Client: Which surface of the target does this binder cover? The target is a glyoxalase from Bacillales, and the binder is a 63-residue minibinder.

Target sequence: MNMIKGLLHAQITIPTGAEKEARAFYCDVLGLEEVSKPASLIDREGFWLKAGDRTLFVGVSDTEGRNAYLSYEVANIDDMRERLQSYGILLKECKAIPDYERFECFDPFGNILEFIMPISAFTYCS

Starting binder: MSEEERAVAIFKKASDEELDEVYEQLLDGNQIPEIQGEEIDFRSRRVLRSFLRIRFERIRERQ

Predicted structure:
Amino acid sequence: MNMIKGLLHAQITIPTGAEKEARAFYCDVLGLEEVSKPASLIDREGFWLKAGDRTLFVGVSDTEGRNAYLSYEVANIDDMRERLQSYGILLKECKAIPDYERFECFDPFGNILEFIMPISAFTYCS
Amino acid sequence: MSEEERAVAIFKKASDEELDEVYEQLLDGNQIPEIQGEEIDFRSRRVLRSFLRIRFERIRERQ
């Protein structure tokens, strides 16, 4: 078997003082649930979000780093598109890849979010 | 004035429509769009972040 058991969580970075703004995007706009910091992993400013059965750490750092690019599987991509558009968030519609629909947007800090959903194999038979 | 300070001043004066046009250009891969006759270089992460935060703040104010 593989020595790596899986991904534990993902992390994105926001600047100092941006936690309220980040919650407005990730919790209010995207609808992610904030969860308590793990006691054994509390070592940095930020907050934790639940994304399905994994977590996302929104960490505070003033050091300029690479922007994150994370993919979020959604149950209904048309509903996610409509929700984001209702908040005025402009989307980049990406070419479908085999078996998936997807689009992208920015968060307010320059991180890229991809939203992606599996599609039926019969769609490709047309 | 720094490139970031110049850019922020332009963003703060821009209309919602001008900011939307810049955002669409960024999504299409143009990293040096024009706004109000000025070329702004979004390869600077500070400029990109300032733009996105200003635009998001305006979105929130409209809600």
């Amino acid at each position: 078997m593989n020595m790596i058991k899986g991904l534990l969580h993902a992390q994105i970075t926001i600047p100092t003082g941006a936690e309220k703004e980040a919650r407005a995007f990730y919790c209010d706009v995207l609808g992610l649930e904030e969860v308590s910091k793990p006691a054994s992993l509390i070592d940095r400013e930020g907050f934790w979000l639940k994304a399905g059965d994994r977590t996302l750490f929104v960490g505070v750092s003033d050091t300029e780093g690479r922007n994150a690019y994370l993919s979020y599987e959604v149950a209904n991509i048309d509903d996610m598109r409509e929700r984001l558009q209702s908040y005025g968030i402009l989307l980049k519609e990406c070419k479908a890849i085999p078996d998936y629909e997807r689009f992208e947007c920015f968060d307010p800090f320059g991180n890229i979010l991809e939203f992606i959903m599996p599609i039926s194999a019969f769609t490709y038979c047309s | 004035m720094s490139e970031e300070e110049r850019a922020v001043a332009i963003f703060k004066k821009a209309s919602d429509e001008e900011l939307d046009e810049v955002y669409e250009q960024l999504l299409d891969g143009n990293q040096i769009p024009e706004i109000q006759g000025e070329e702004i270089d979004f390869r600077s992460r500070r400029v990109l972040r300032s733009f996105l935060r200003i635009r998001f703040e305006r979105i929130r104010e409209r809600q």

Consultant: It covers a largely hydrophobic patch around target L90, F106, P108 and F109, bordered by charged residues such as E21, E64 and K92. The binder's second and third helices make nearly all the contacts. Every structure and binding effect here is computed rather than measured.

Client: With the starting binder as our reference, what comes of R to K at position 49, R to L at 53 and F to R at 56?

Consultant: Predicted affinity is far lower, and the variant has no reliable pose. In the reference, binder R49 hydrogen-bonds to the target's F109 backbone, R53 forms a salt bridge with target E21, and F56 rests against target F25 and P108. Any of the three substitutions could be responsible.

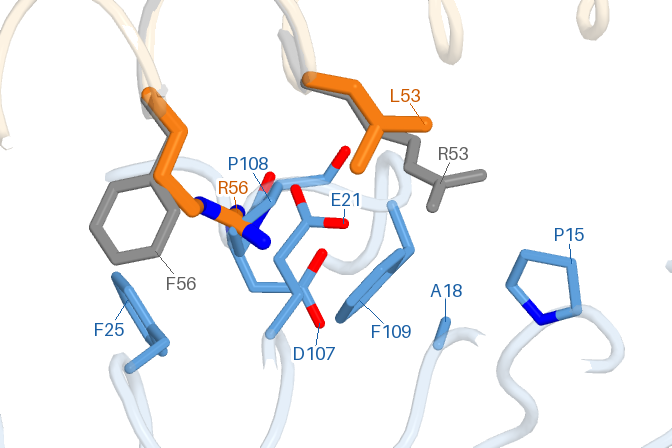
F to R at 56 and R to L at 53, overlaid on the reference pose near target E21, F25 and P108, with old side chains gray, new ones orange and target residues blue. Only one of the repeated predictions is pictured each time, with dashes for its possible hydrogen bonds; only those that persist from model to model count as bonds in the text.

Client: And R to M at position 55?

Consultant: That lowers predicted affinity. The arginine hydrogen-bonds to the backbone of target G88 and lies against L90, while methionine makes no lasting contact. A new salt bridge between binder D28 and target K92 apparently does not compensate for the losses here and elsewhere.

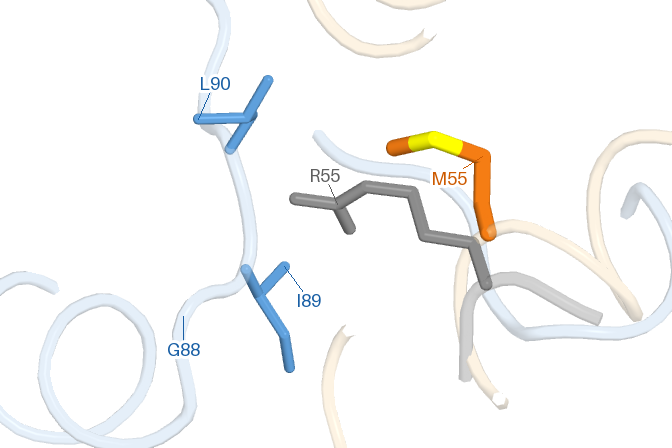
R to M at 55, beside target G88, I89 and L90.

Client: What about L to D at position 27, R to Y at 45 and L to N at 52?

Consultant: Predicted affinity is much lower. Both leucines cover target F106, whereas their polar replacements hardly reach the target. Binder Y45 finds a hydrogen bond to target N67, but the pose shifts and binder Y23 loses its bonds to the target backbone. Lost hydrophobic packing is a plausible cause, though no substitution is isolated.

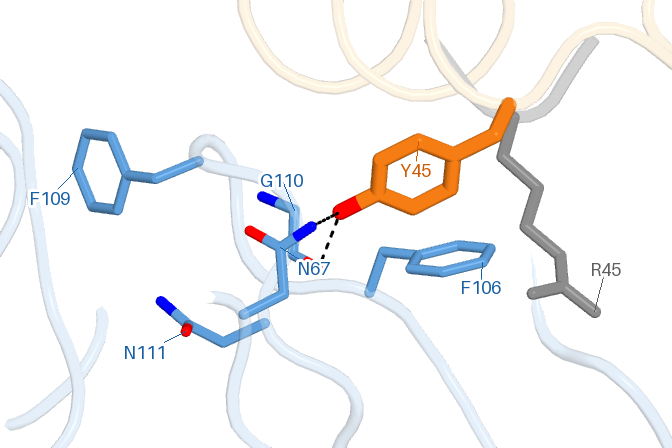
R to Y at 45 near target N67, F106 and G110, with the old binder overlaid on the new pose.

Client: How does L to V at position 52 fare?

Consultant: It gives far lower predicted affinity, with no dependable placement of the binder. Leucine sits against target F106 and P108. Valine branches at its beta carbon, next to the backbone, which generally suits a helix less well and may matter here.

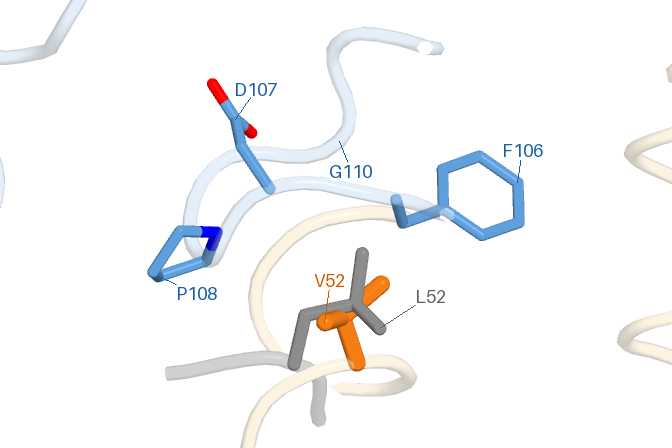
L to V at 52, near target F106 and P108.

Client: L to H at position 27?

Consultant: Affinity is predicted to be much lower. Histidine keeps the leucine's contacts with target K92 and F106 but loses L90 and L91. A polar ring is probably a poor match for this greasy surface.

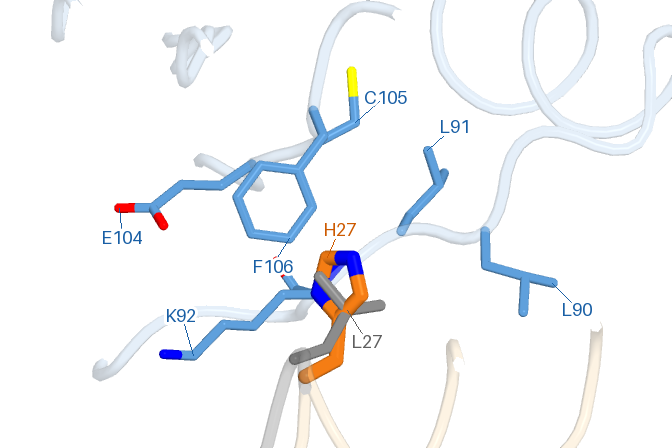
L to H at 27, among target L90, L91, K92 and F106.

Client: What does L to I at position 52 do?

Consultant: It leaves predicted affinity far lower. Leucine's fit against target F106 and P108 gives way to an uncertain pose. Isoleucine matches leucine in size but branches like valine, suggesting that shape is the problem.

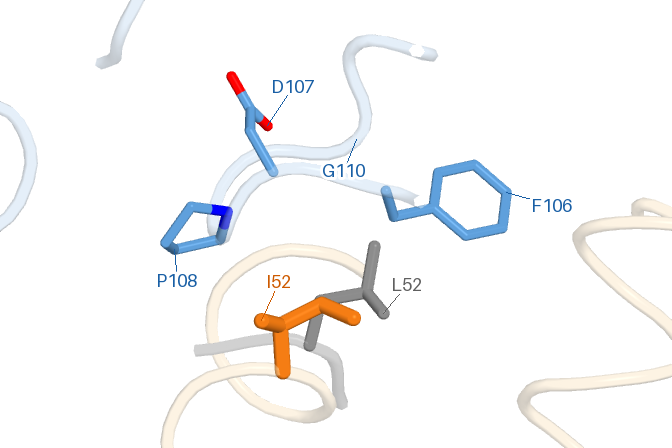
L to I at 52, near target F106 and P108.

Client: And D to R at position 20?

Consultant: Predicted affinity is lower. Both side chains touch target L90, so the local contact does not explain it. Farther away, binder F56 loses target E21 and A24 while gaining D107.

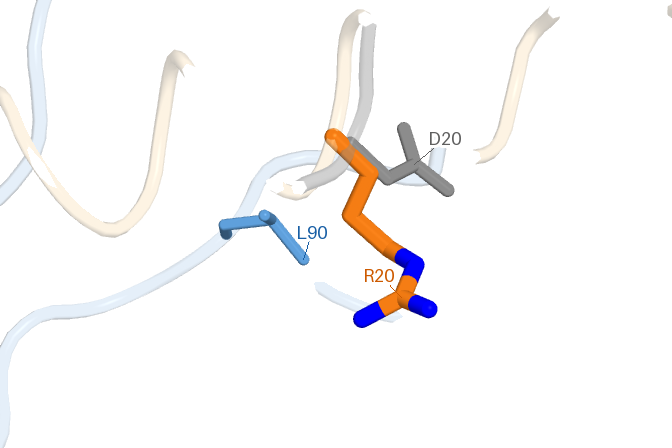
D to R at 20, beside target L90.

Client: What about R to L at position 46?

Consultant: This variant has lower predicted affinity. Arginine only grazes target E64, and leucine makes no consistent contact. Losing a positive charge near that glutamate may matter, but the contacts offer little evidence.

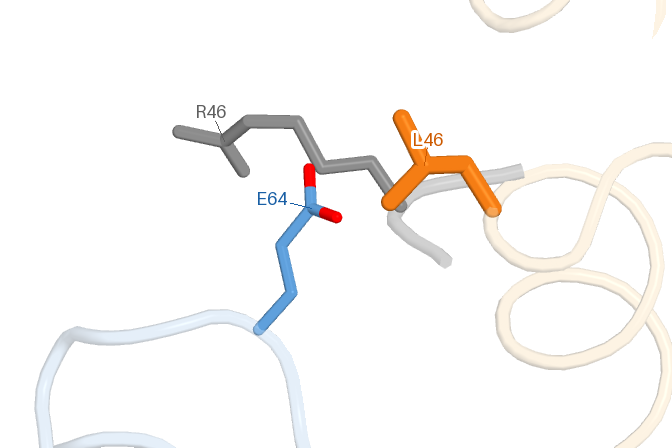
R to L at 46, near target E64.

Client: How about L to F at position 52?

Consultant: Predicted affinity is higher, and this variant becomes the reference. The ring keeps target F106 and P108 and also reaches F109 and G110, plausibly covering more of the patch without beta branching. Binder R45 also rearranges, trading a hydrogen bond to the target's G65 backbone for bonds to T13 and the T63 backbone.

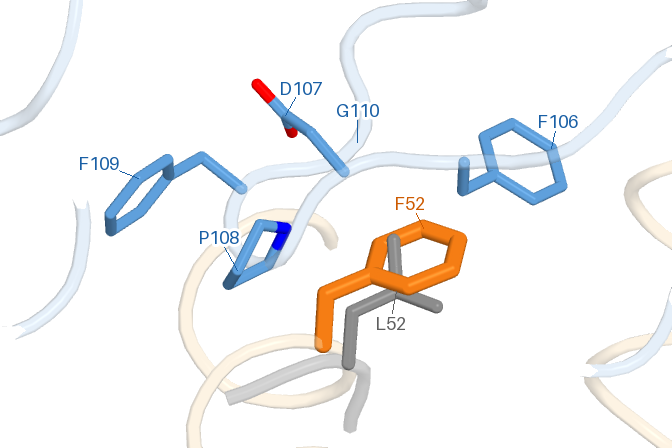
L to F at 52, with target F106, P108, F109 and G110.

Client: What follows from L to I at position 26, L to F at 48 and R to K at 60?

Consultant: Much lower predicted affinity. Binder I26 still touches target F106, F48 gains packing against target F106 and G110, and K60 stays marginal. However, binder R45 loses hydrogen bonds to target T13, T63 and E64. That may outweigh the added packing, though the responsible substitution is unclear.

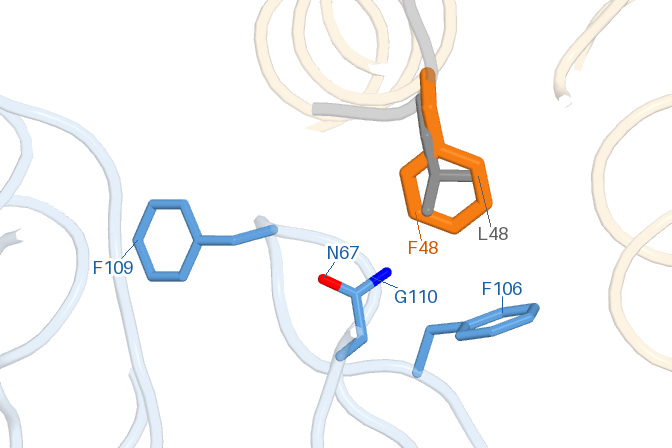
L to F at 48, near target N67, F106 and G110.

Client: And R to L at position 55?

Consultant: Predicted affinity comes out higher, so L55 joins F52 in the reference. The arginine leans on target L90, while leucine has no persistent contact, and binder R53 loses its salt bridge to target E21. The contacts explain neither the gain nor why methionine, in an earlier background, goes the other way.

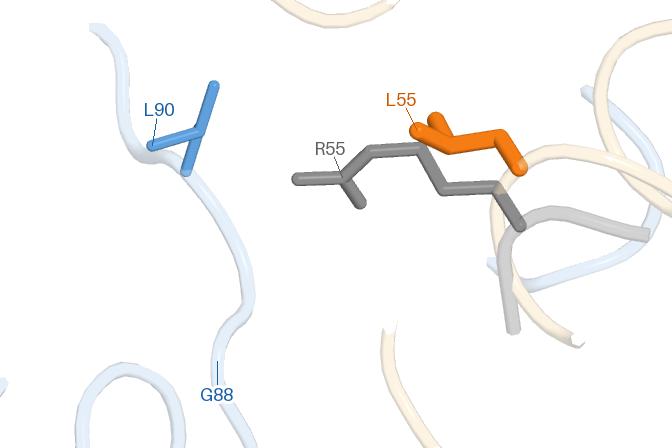
R to L at 55, near target G88 and L90.

Client: What about E to L at position 24, F to A at 52 and L to Q at 55?

Consultant: Together they give higher predicted affinity, and all three enter the reference. Where glutamate only brushes target L90, leucine nestles against L90 and K92. Binder A52 keeps only target F109, Q55 stays off the target, and binder L48 gains target F106. Better packing at 24 and alanine's preference for helices may both help, but neither is tested alone.

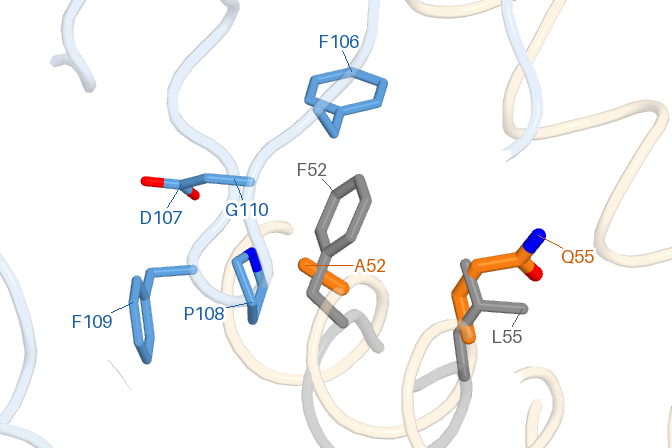
F to A at 52 and L to Q at 55, with target F106, P108 and F109.

Client: R to N at position 49?

Consultant: Predicted affinity is lower. Here the arginine hydrogen-bonds to target T13 and the S61 backbone and lies along I14 and P15. Asparagine bonds only to target N67, probably lacking the reach for the others. Binder R45 also loses its hold on target T13 and E64.

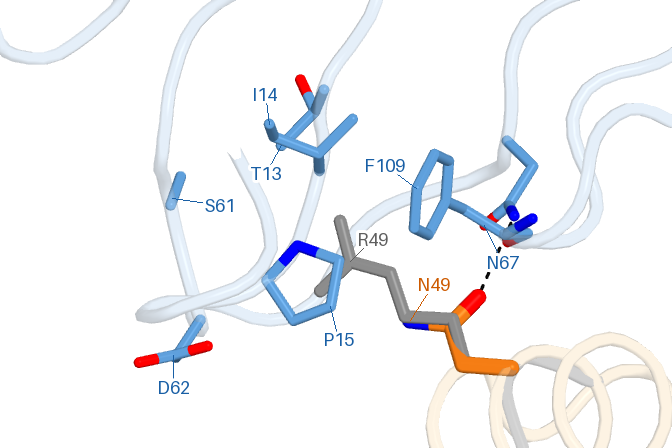
R to N at 49, with target T13, P15, S61 and N67.

Client: How does F to R at position 56 fare alone?

Consultant: Far lower predicted affinity results, and no trustworthy pose emerges. The phenylalanine sits among target F25, I89, F106, D107 and P108. This mostly nonpolar hollow would presumably accommodate a charged side chain badly.

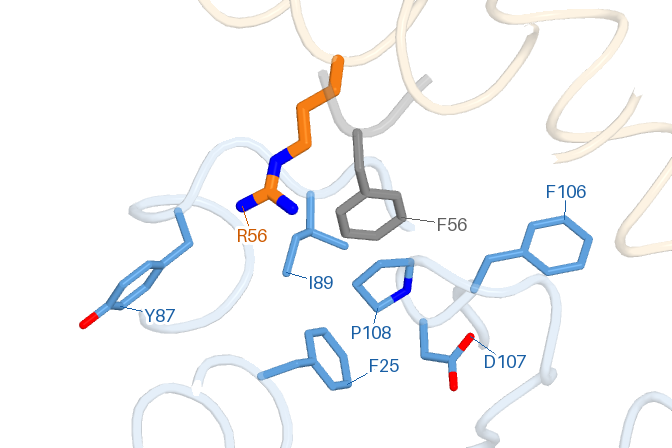
F to R at 56, among target F25, I89, F106 and P108.

Client: And Y to W at position 23, L to Q at 26 and Q to L at 63?

Consultant: Predicted affinity is much lower, with the binder's placement unresolved. In the reference, binder Y23 hydrogen-bonds to the backbone of target L90 and F106, L26 touches target F106, and Q63 bonds to the target's S86 backbone. Tryptophan lacks tyrosine's hydroxyl, glutamine adds polarity and leucine's side chain cannot hydrogen-bond, so each could contribute.

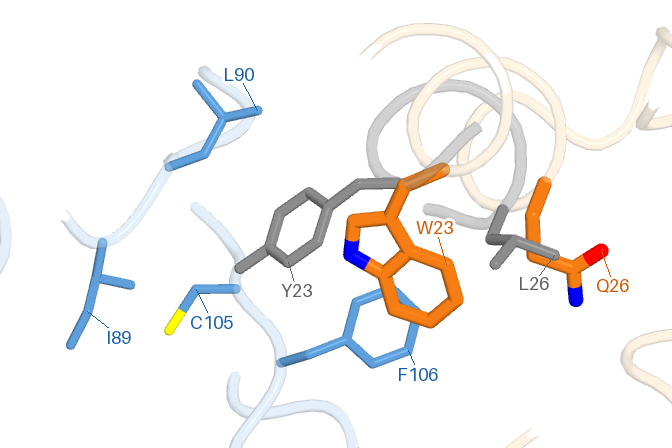
Y to W at 23 and L to Q at 26, overlaid on the reference pose near target L90 and F106.

Client: What does L to N at position 48 do?

Consultant: Predicted affinity is essentially unchanged, and the reference keeps leucine. Packing against target N67, F106 and G110 is exchanged for a hydrogen bond to N67, apparently an even trade.

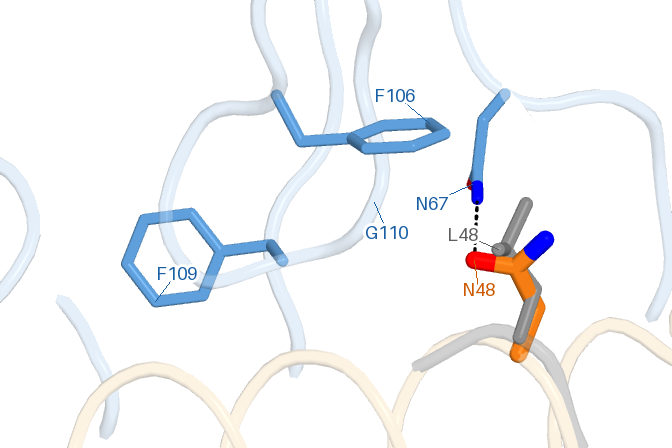
L to N at 48, near target N67, F106 and G110.

Client: L to F at position 27?

Consultant: The prediction is for lower affinity. The ring meets the same target residues, K92, E104, C105, F106 and I112, but the backbone hydrogen bond to K92 disappears, as does binder D28's packing against that lysine. The extra bulk may nudge the helix away.

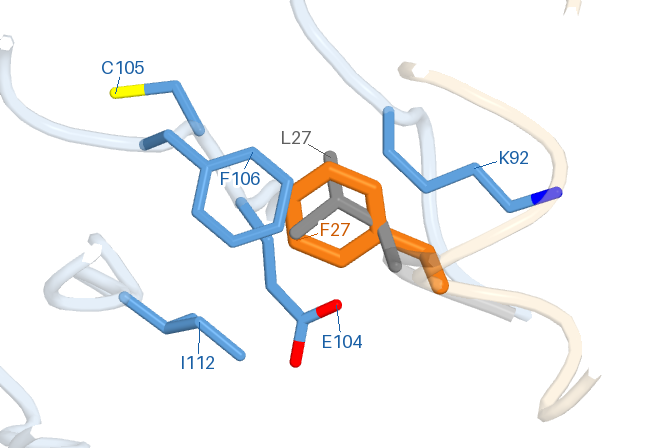
L to F at 27, with target K92, E104, F106 and I112.

Client: What about R to H at position 45, F to N at 56 and I to H at 59?

Consultant: Predicted affinity is far lower. Binder H45 merely touches target G65, giving up arginine's hydrogen bonds to target T13 and the loop from T63 to N67. Binder N56 scarcely engages the hydrophobic hollow. Binder H59 gains a bond to the target's G88 backbone, seemingly too little to compensate, though the individual effects cannot be separated.

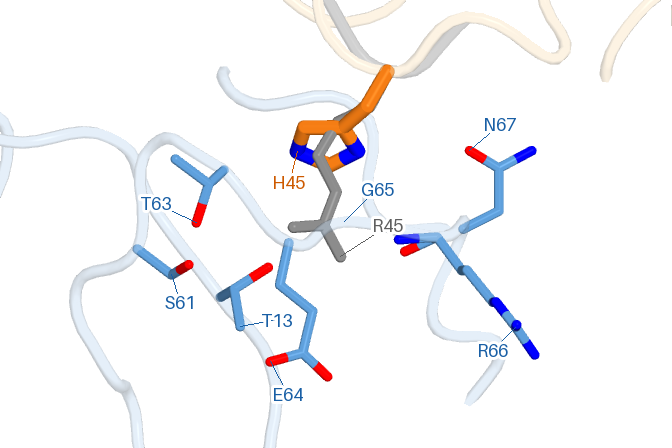
R to H at 45, near target T13, T63, E64, G65 and N67.

Client: Which design is best overall?

Consultant: The current reference, whose predicted affinity is far higher than the starting binder's. Its net substitutions are E to L at position 24, L to A at 52 and R to Q at 55.

Its sequence: MSEEERAVAIFKKASDEELDEVYLQLLDGNQIPEIQGEEIDFRSRRVLRSFARIQFERIRERQ

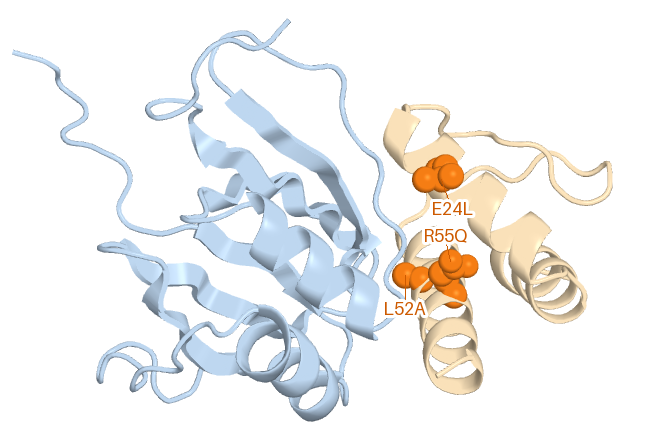
The whole final complex, with the target pale blue, the binder pale orange and side chains that differ from the start as orange spheres.

Client: So what does this target want from a binder?

Consultant: The predictions favor hydrophobic cover around target F106, with hydrogen bonds at its edges. On the binder's second helix, that means leucine at 27 rather than histidine or phenylalanine. The best design also has Y23 bonding to the target backbone and L24 against target L90 and K92, although neither is tested singly.

On the third helix, they favor phenylalanine at 56 for the nonpolar hollow and a long arginine at 49 reaching target T13 and S61. Binder R45 appears to anchor the loop around target E64, though it is only replaced in combinations, and R46 fares better than leucine. Binder position 48 accepts leucine or asparagine, while 52 accommodates leucine, phenylalanine or, alongside other substitutions, alanine. The predictions argue against beta branching at 52, arginine at 56, polar residues at 27 and added packing that comes at the cost of R45's hydrogen bonds.